Fitting a nanobody to a mixed polar and nonpolar site on PqqD

A site that mixes hydrocarbon side chains with charged groups and exposed backbone poses a double problem. A binder gains by shielding the nonpolar surface from water, but any polar group it buries along the way needs a new hydrogen-bonding partner. The target here, the pyrroloquinoline quinone biosynthesis peptide chaperone PqqD from a Gemmatimonadota bacterium, presents such a mixture across its helices and adjoining loops. All structures and binding changes described are computed predictions, not measurements.

Target sequence: MVPARCGRTRASSGVGSVNRPGPAVVPRIAPKARLQRDEVRDREVLLYPEGLVALNETGSAILNLCDGTRSVAEIVQALKQRYGAEGIEGDVTAFLDGLAAKGLVTYAPPAPPSYPPTPSAPPR

Starting nanobody: QVQLVESGGGLVQAGGSLRLSCAASGSISRPFLMGWYRQAPGKQRELVAAINFGGSAKYADSVKGRFTLSRDNAKNTVYLQMNSLKPEDTAVYYCNVDSLRDYWGQGTQVTVSS

Predicted complex (target, then binder):
């Protein structure tokens, strides 16, 4: 007996994580933005054409992990190992969502496991 | 609202010790880093020591072996034990809390007389 998983029943297989960030989505600094060391303050900034976002140590640590290779869950785990903090997932997602609202961070769905790309997948 | 209460500064002779404390109050989610910066007259503010939530600390080279930073997560408080103080340690010491936003204390004066 193989009951349908709740995620599948909601058509989540076709819509999974697209409308909001979840722990499996992969954040990436948007192409118009980049991290830059501010030599005067010895701190990083997230620089973009209209301005900058000043970063403290933990904001910098989050964004240095946002290179398109780590899910939010993996970023949270790395921060727990570095800082010893627990219960930080909400803080991390709120930080990334704030940047995404400014177009400075984008989210991608999780990569499929170890299969080659599927360029001929039918349109959905 | 977040407030940082610093204490323990003062005047001490060279070779002496002081213990600074900084208690964070108010609605702070778990601070990722807490620590101390200092600023001497005519100089830029510099990091002295910072400690993560798990208790791992890093120190400026000028204070390694003399200063020890510890934190009490239950009280959201950090302590800076300052031993073998030198006149060049004279500065205003500022508590910093890094919780995805920077919070700063008002500063406490440490003066080391020769």
């Amino acid at each position: 007996m193989v009951p349908a998983r709740c995620g599948r029943t909601r058509a989540s297989s076709g819509v999974g994580s697209v409308n909001r960030p979840g722990p499996a989505v992969v954040p990436r600094i948007a192409p118009k933005a980049r991290l830059q060391r501010d030599e005067v303050r010895d701190r990083e900034v997230l620089l973009y054409p209209e301005g900058l976002v000043a970063l403290n140590e933990t904001g910098s640590a989050i964004l240095n992990l946002c290179d398109g290779t780590r899910s939010v869950a993996e970023i949270v785990q790395a921060l727990k190992q570095r800082y010893g903090a627990e219960g930080i997932e909400g803080d991390v997602t709120a930080f990334l969502d704030g940047l995404a609202a400014k177009g400075l961070v984008t989210y991608a769905p999780p990569a499929p496991p170890s299969y080659p790309p599927t360029p001929s997948a039918p349109p959905r | 609202q977040v407030q940082l209460v610093e204490s323990g500064g003062g005047l001490v002779q060279a070779g002496g010790s002081l213990r600074l404390s900084c208690a964070a109050s108010g609605s702070i989610s778990r601070p990722f880093l807490m620590g101390w910066y200092r600023q001497a007259p005519g100089k830029q503010r510099e990091l002295v020591a910072a400690i993560n939530f798990g208790g791992s600390a890093k120190y400026a080279d000028s204070v390694k072996g003399r200063f020890t930073l510890s934190r009490d997560n239950a009280k959201n408080t950090v302590y800076l034990q300052m031993n073998s103080l030198k006149p060049e340690d004279t500065a205003v010491y500022y508590c910093n809390v890094d919780s995805l936003r920077d919070y700063w204390g008002q500063g406490t004066q440490v003066t080391v007389s020769s």

Residues are numbered sequentially along each chain, without an antibody numbering scheme. Every edit is in the binder, and each round is made from and compared with the running best. Initially this is the starting design, which the model cannot place on the target with confidence.

Round 1 combines L33R in CDR1 with R101H in CDR3 and ranks worse. One loop gains a positive charge while the other largely loses one, but the binding mode remains uncertain, so no contact explains the result.

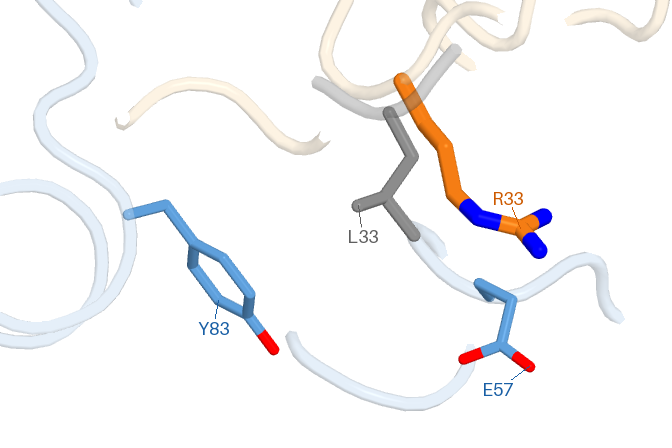
L33R near target Glu57 and Tyr83, with the old side chain gray, the new one orange and target residues blue. Only one of the repeated predictions is pictured each time, with dashes for its possible hydrogen bonds; some don't hold up in repeat predictions, and the text doesn't count them.

In round 2, F32S in CDR1 and L100H in CDR3 are expected to hurt. Both replace hydrophobic side chains with more polar ones, and no dependable pose emerges.

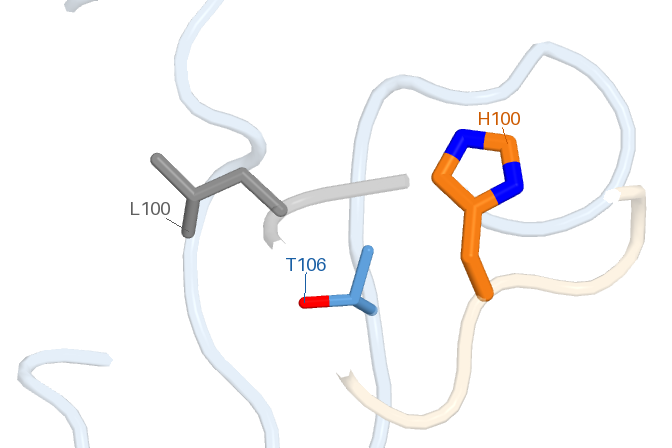
L100H with target Thr106, the old binder overlaid on the new pose.

Round 3 brings together R30L and L33S in CDR1 and G54I in CDR2, a combination computed to be unfavorable. With the complex still poorly defined, the effect of redistributing hydrophobic bulk cannot be traced.

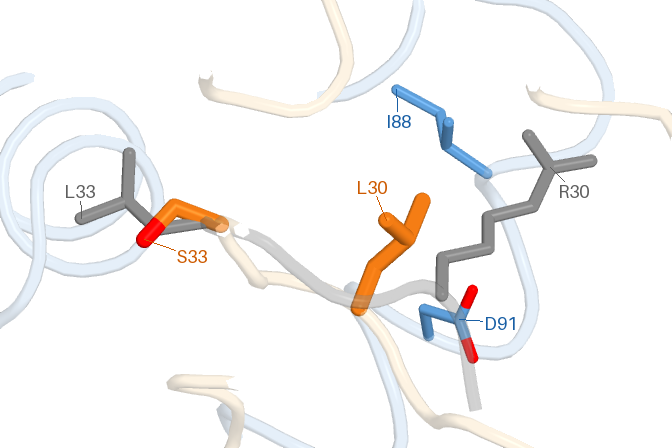
R30L and L33S with target Ile88 and Asp91, the old binder overlaid on the new pose.

Round 4 edits each loop, with R30Q, F53L and D98S, and ranks worse. Removing two charges and an aromatic ring leaves the binder's placement unresolved.

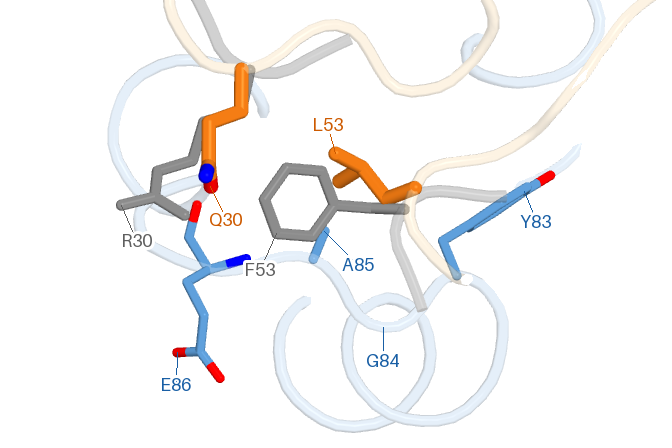
F53L and R30Q beside target Tyr83, Gly84, Ala85 and Glu86.

The CDR3 edits L100F and R101G, in round 5, are expected to reduce affinity. A larger ring now sits next to a flexible glycine, but there are no reliable contacts to interpret.

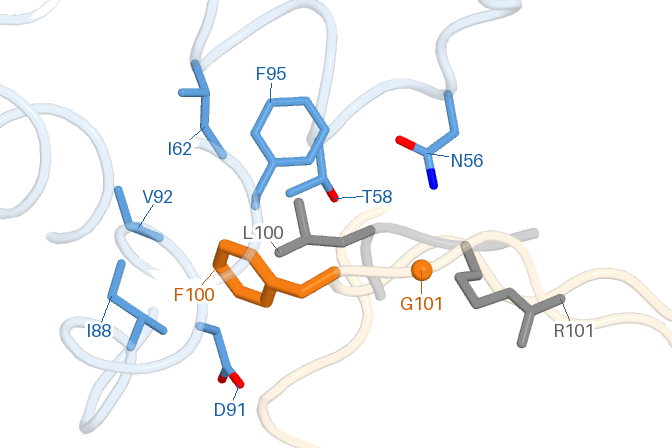
L100F and R101G among target Asn56, Thr58, Ile62, Asp91, Val92 and Phe95.

Round 6 tests L33P alone, which is expected to hurt. Proline restricts the CDR1 backbone and removes an amide hydrogen, though without a credible pose that explanation is speculative.

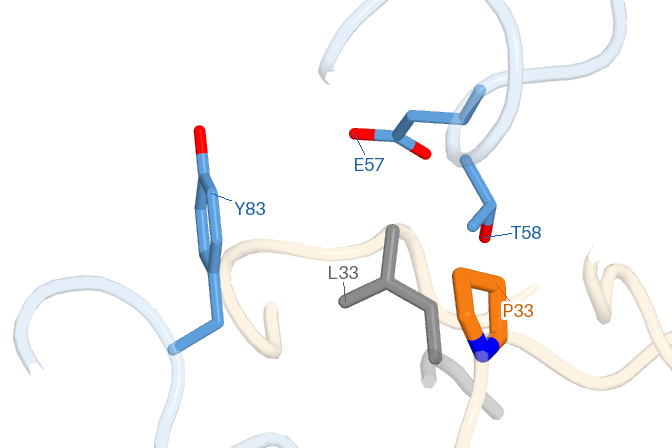
L33P near target Glu57, Thr58 and Tyr83.

In round 7, R30S in CDR1 is expected to enhance affinity, and it becomes the running best. A confident pose appears, with binder Ser30 resting against target Ala85 and hydrogen bonding to the backbone of Glu86. A short polar side chain plausibly lets CDR1 approach this target loop more closely than arginine could. The earlier leucine and glutamine were larger too, although other edits accompanied them.

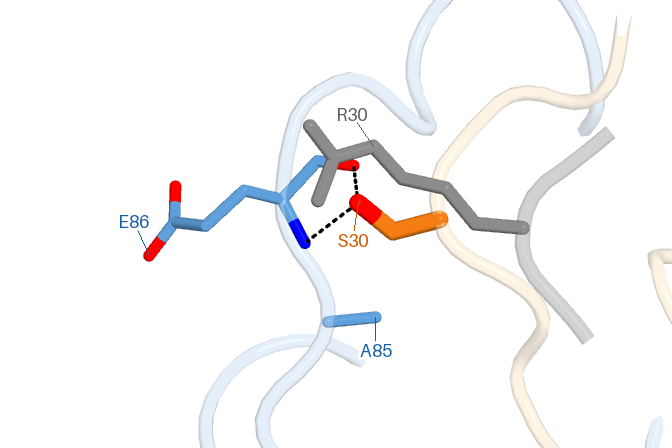
R30S beside target Ala85 and Glu86.

Round 8 makes the CDR1 edit F32L, which ranks worse. Binder Phe32 touches target Thr58, Leu79, Tyr83 and Ile88, whereas leucine reaches only Thr58 and Tyr83. The backbones of binder Asp98 and Ser99 gain hydrogen bonds to target Thr58 and Asn56, respectively, but binder Lys58 loses its salt bridge to target Glu57. In this background the losses seem to outweigh the gains.

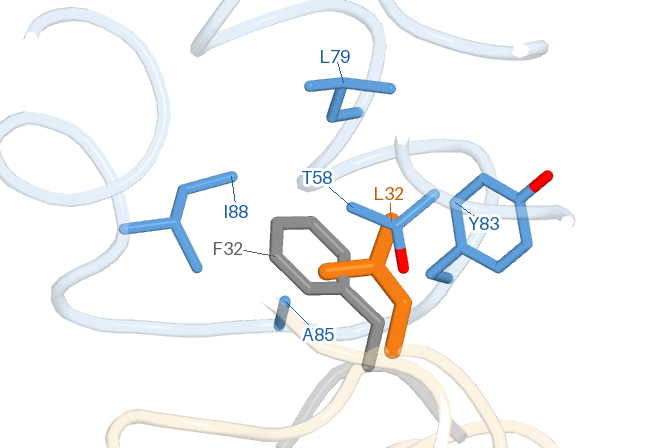
F32L among target Thr58, Leu79, Tyr83, Ala85 and Ile88.

S29G and F32I in CDR1, with D102L in CDR3, make round 9 and are computed to be strongly unfavorable. The pose becomes unreliable. Besides replacing the Phe32 ring, the edits remove the side chains of binder Ser29 and Asp102, residues that hydrogen bond to target Asp91 and Asn56, respectively. Any of these losses could matter.

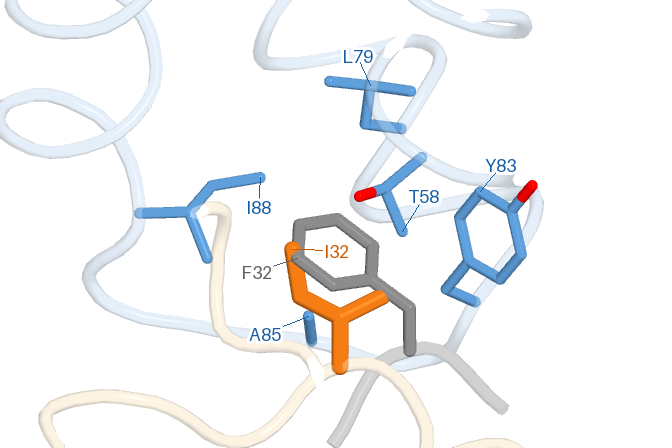
F32I with target Thr58, Leu79, Tyr83, Ala85 and Ile88.

Round 10 pairs F53N in CDR2 with L100Q in CDR3 and ranks far worse. In the running best, Phe53 lies against target Gly84 and Ala85 and shares a backbone hydrogen bond with Tyr83, while binder Leu100 nestles among target Thr58, Ile62, Asp91 and Val92. Polar amides probably suit these packing roles poorly, and the model can no longer settle on a pose.

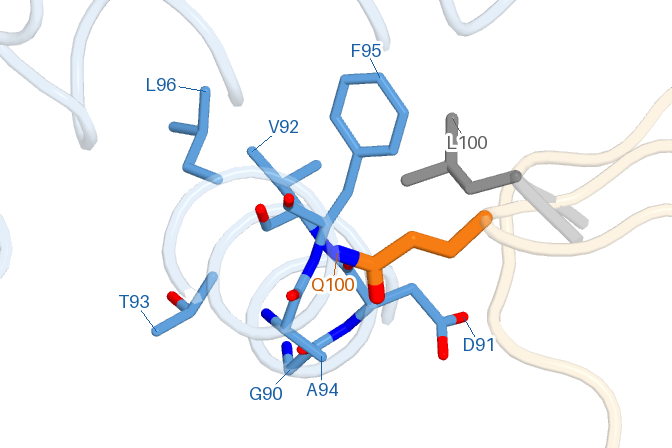
L100Q overlaid on the earlier pose, near target Asp91, Val92 and Phe95.

In round 11, the CDR2 edits F53Y and K58R are expected to help, and both are carried forward. Binder Tyr53 keeps the contacts with target Gly84 and Ala85 and the backbone bond to Tyr83, and binder Arg58 keeps the salt bridge to target Glu57. Ring and charge are conserved, and the unchanged contacts do not explain the gain.

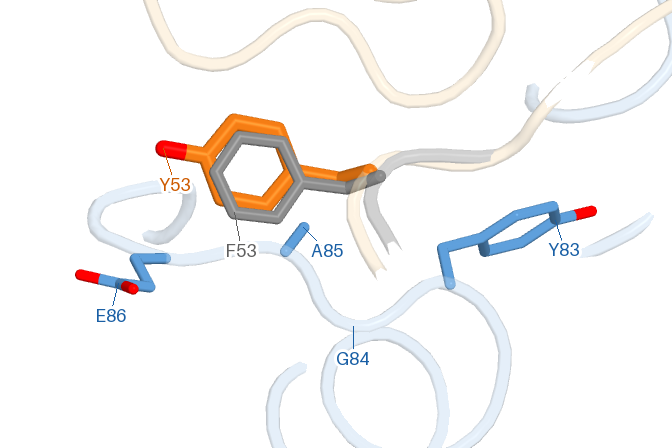
F53Y beside target Tyr83, Gly84, Ala85 and Glu86.

Round 12, L33Y in CDR1 with N52M in CDR2, is expected to reduce affinity sharply. Binder Leu33 and Asn52 both lean on target Tyr83, with Leu33 also touching Glu57 and Asn52 bonding to the backbone of Arg82. The variant has no trustworthy pose, perhaps because enlarging both residues crowds the space around Tyr83.

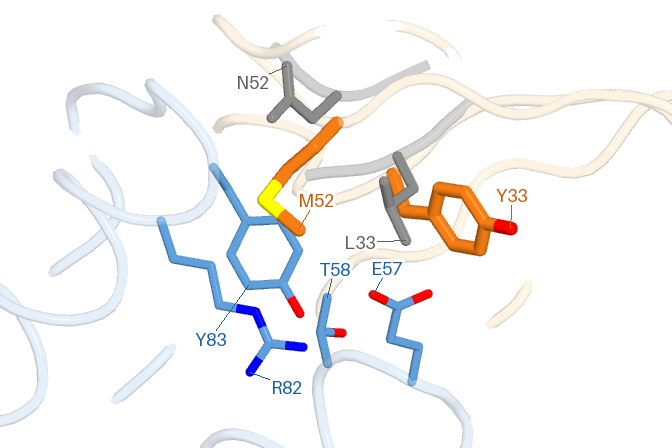
N52M and L33Y overlaid on the earlier pose, with target Glu57, Thr58, Arg82 and Tyr83.

L100F on its own, in round 13, ranks worse. The CDR3 phenylalanine keeps leucine's contacts with target Thr58, Ile62, Asp91, Val92 and Phe95, adds Leu79 and Ile88, and gains a backbone hydrogen bond to Thr58. In CDR2, however, Asn52 and Gly54 lose their bonds to the backbones of target Arg82 and Tyr83. The ring may shift the binder, so that a fuller local fit carries a cost elsewhere.

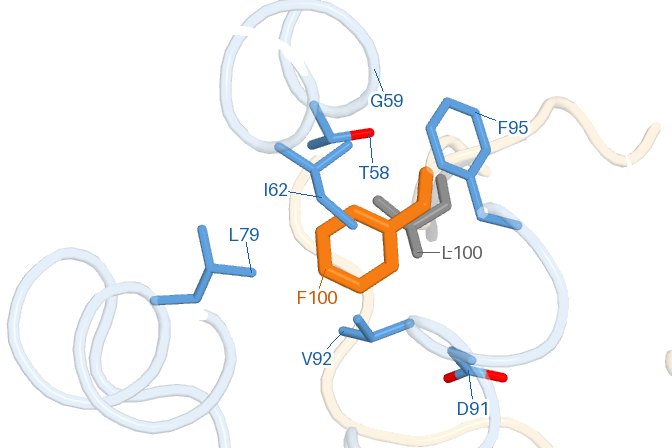
L100F among target Thr58, Ile62, Leu79, Asp91, Val92 and Phe95.

Round 14 introduces G54F in CDR2 and D98Q in CDR3, which are expected to hurt badly. Binder Gly54 had bonded backbone to backbone with target Tyr83, and binder Asp98 to target Asn56 and Thr58. A ring may obstruct the first approach, and a longer, neutral amide may disrupt the second. With the pose now uncertain, the two cannot be separated.

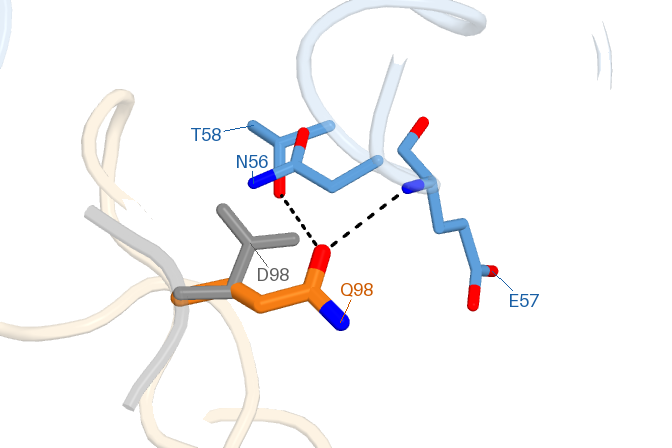
D98Q near target Asn56, Glu57 and Thr58.

In round 15, F32L in CDR1 and N52A in CDR2 are computed to be favorable and join the running best. Binder Leu32 retains target Thr58, Tyr83 and Ile88 while giving up Leu79 and Ala85. Binder Ala52 still touches Tyr83 but loses the bond to the Arg82 backbone. Fewer contacts do not account for a gain, though two smaller residues might settle more easily around Tyr83. Since F32L alone ranked worse in an earlier background, its value appears to depend on context.

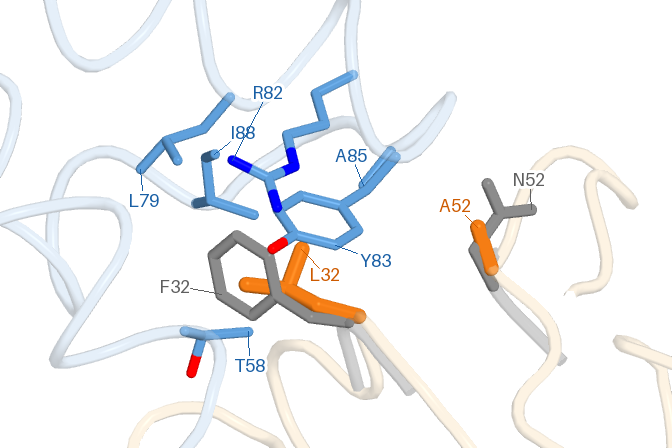
F32L and N52A with target Thr58, Leu79, Arg82, Tyr83 and Ile88.

Round 16 combines G54L and R58N in CDR2 with L100H in CDR3 and ranks much worse, leaving no dependable pose. The edits add bulk where binder Gly54 meets the target Tyr83 backbone, remove the charge that pairs with target Glu57, and put a polar ring where leucine met target Ile62 and Val92. Each is a plausible cause.

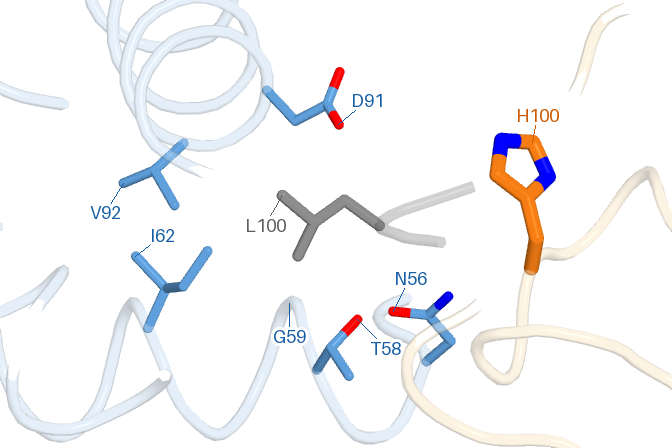
L100H overlaid on the earlier pose, among target Thr58, Ile62, Asp91 and Val92.

L33F in CDR1, with L100F and R101I in CDR3, is expected to enhance affinity in round 17, and all three are kept. Binder Phe33 stays on target Thr58 and Tyr83 but leaves Glu57. Binder Phe100 adds target Leu79 and Phe95 to leucine's contacts, along with a backbone bond to Thr58. Where binder Arg101 only grazed target Asn56, isoleucine lies against Phe95.

Nearby, binder Ser30 gains a bond to the target Glu86 backbone and contact with Gly87, and binder Ser29 now bonds to target Asp91 through its backbone instead of its side chain. Binder Leu32 and Ala52 lose touch with target Ile88 and Tyr83, respectively. Broader hydrophobic coverage may explain the gain, but no single edit can be credited, especially as L100F alone was unfavorable.

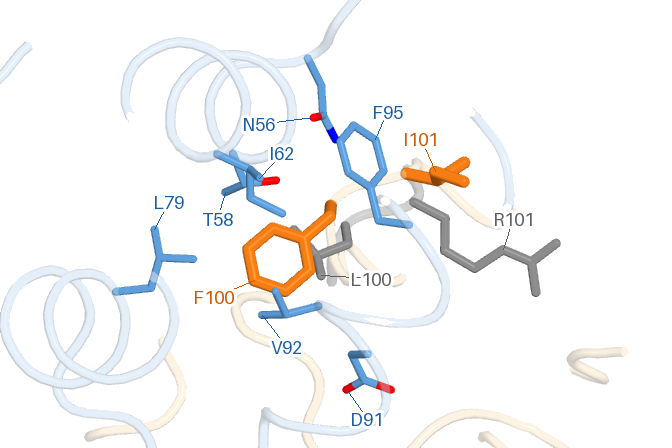
L100F and R101I among target Asn56, Thr58, Ile62, Leu79, Val92 and Phe95.

Round 18 makes the CDR1 edits S30R and L32Y, which are computed to be highly unfavorable. Binder Ser30 had fitted against target Gly87 and Ile88, bonding to the Glu86 and Gly87 backbones and to Asp91, while binder Leu32 touched target Thr58 and Tyr83. Confidence in the pose collapses. This agrees with arginine being too large here, although the tyrosine may also contribute.

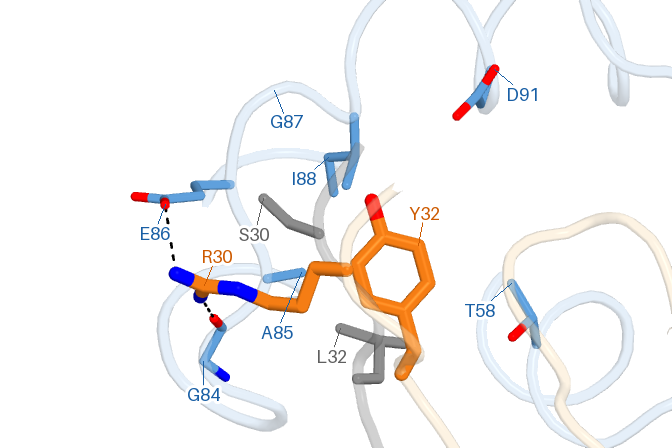
L32Y and S30R with target Thr58, Glu86, Gly87, Ile88 and Asp91.

The overall best is therefore the round 17 design, carrying R30S, F32L, L33F, N52A, F53Y, K58R, L100F and R101I. It ranks far better than the start, and its predicted interface is confident.

Final nanobody: QVQLVESGGGLVQAGGSLRLSCAASGSISSPLFMGWYRQAPGKQRELVAAIAYGGSARYADSVKGRFTLSRDNAKNTVYLQMNSLKPEDTAVYYCNVDSFIDYWGQGTQVTVSS

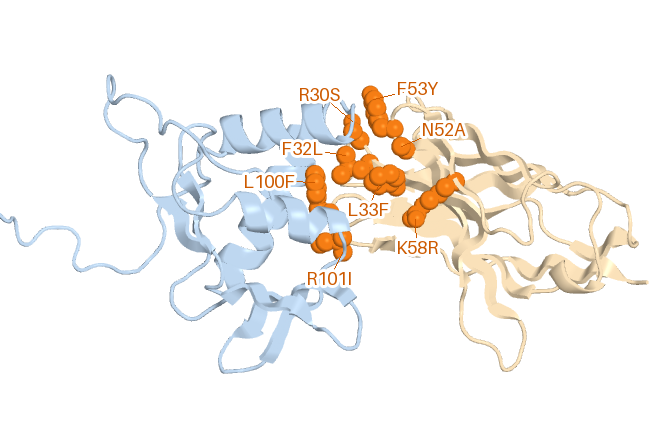
The final complex, with the target pale blue, the binder pale orange and side chains that differ from the start as orange spheres.

For this target, the predictions favor a hydrophobic core bordered by short polar side chains. Binder Phe100 and Ile101 cover the helical patch of target Ile62, Leu79, Val92 and Phe95, while binder Leu32 and Phe33 cover target Thr58 and Tyr83. The preferred size of these side chains depends on their neighbors. Binder position 53 does well with an aromatic ring against target Ala85 and Glu86.

At the border, the clearest preference is for serine at binder position 30, against the target loop from Glu86 to Ile88. Binder Ser29 and Ser99 hydrogen bond to target Asp91, binder Asp98 and Asp102 to Asn56, and Asp98 also to Thr58. The predictions disfavor arginine at binder position 30 and, on the weaker evidence of combined edits, polar residues at 100, bulk at 52 or 54, and loss of the aspartates at 98 and 102.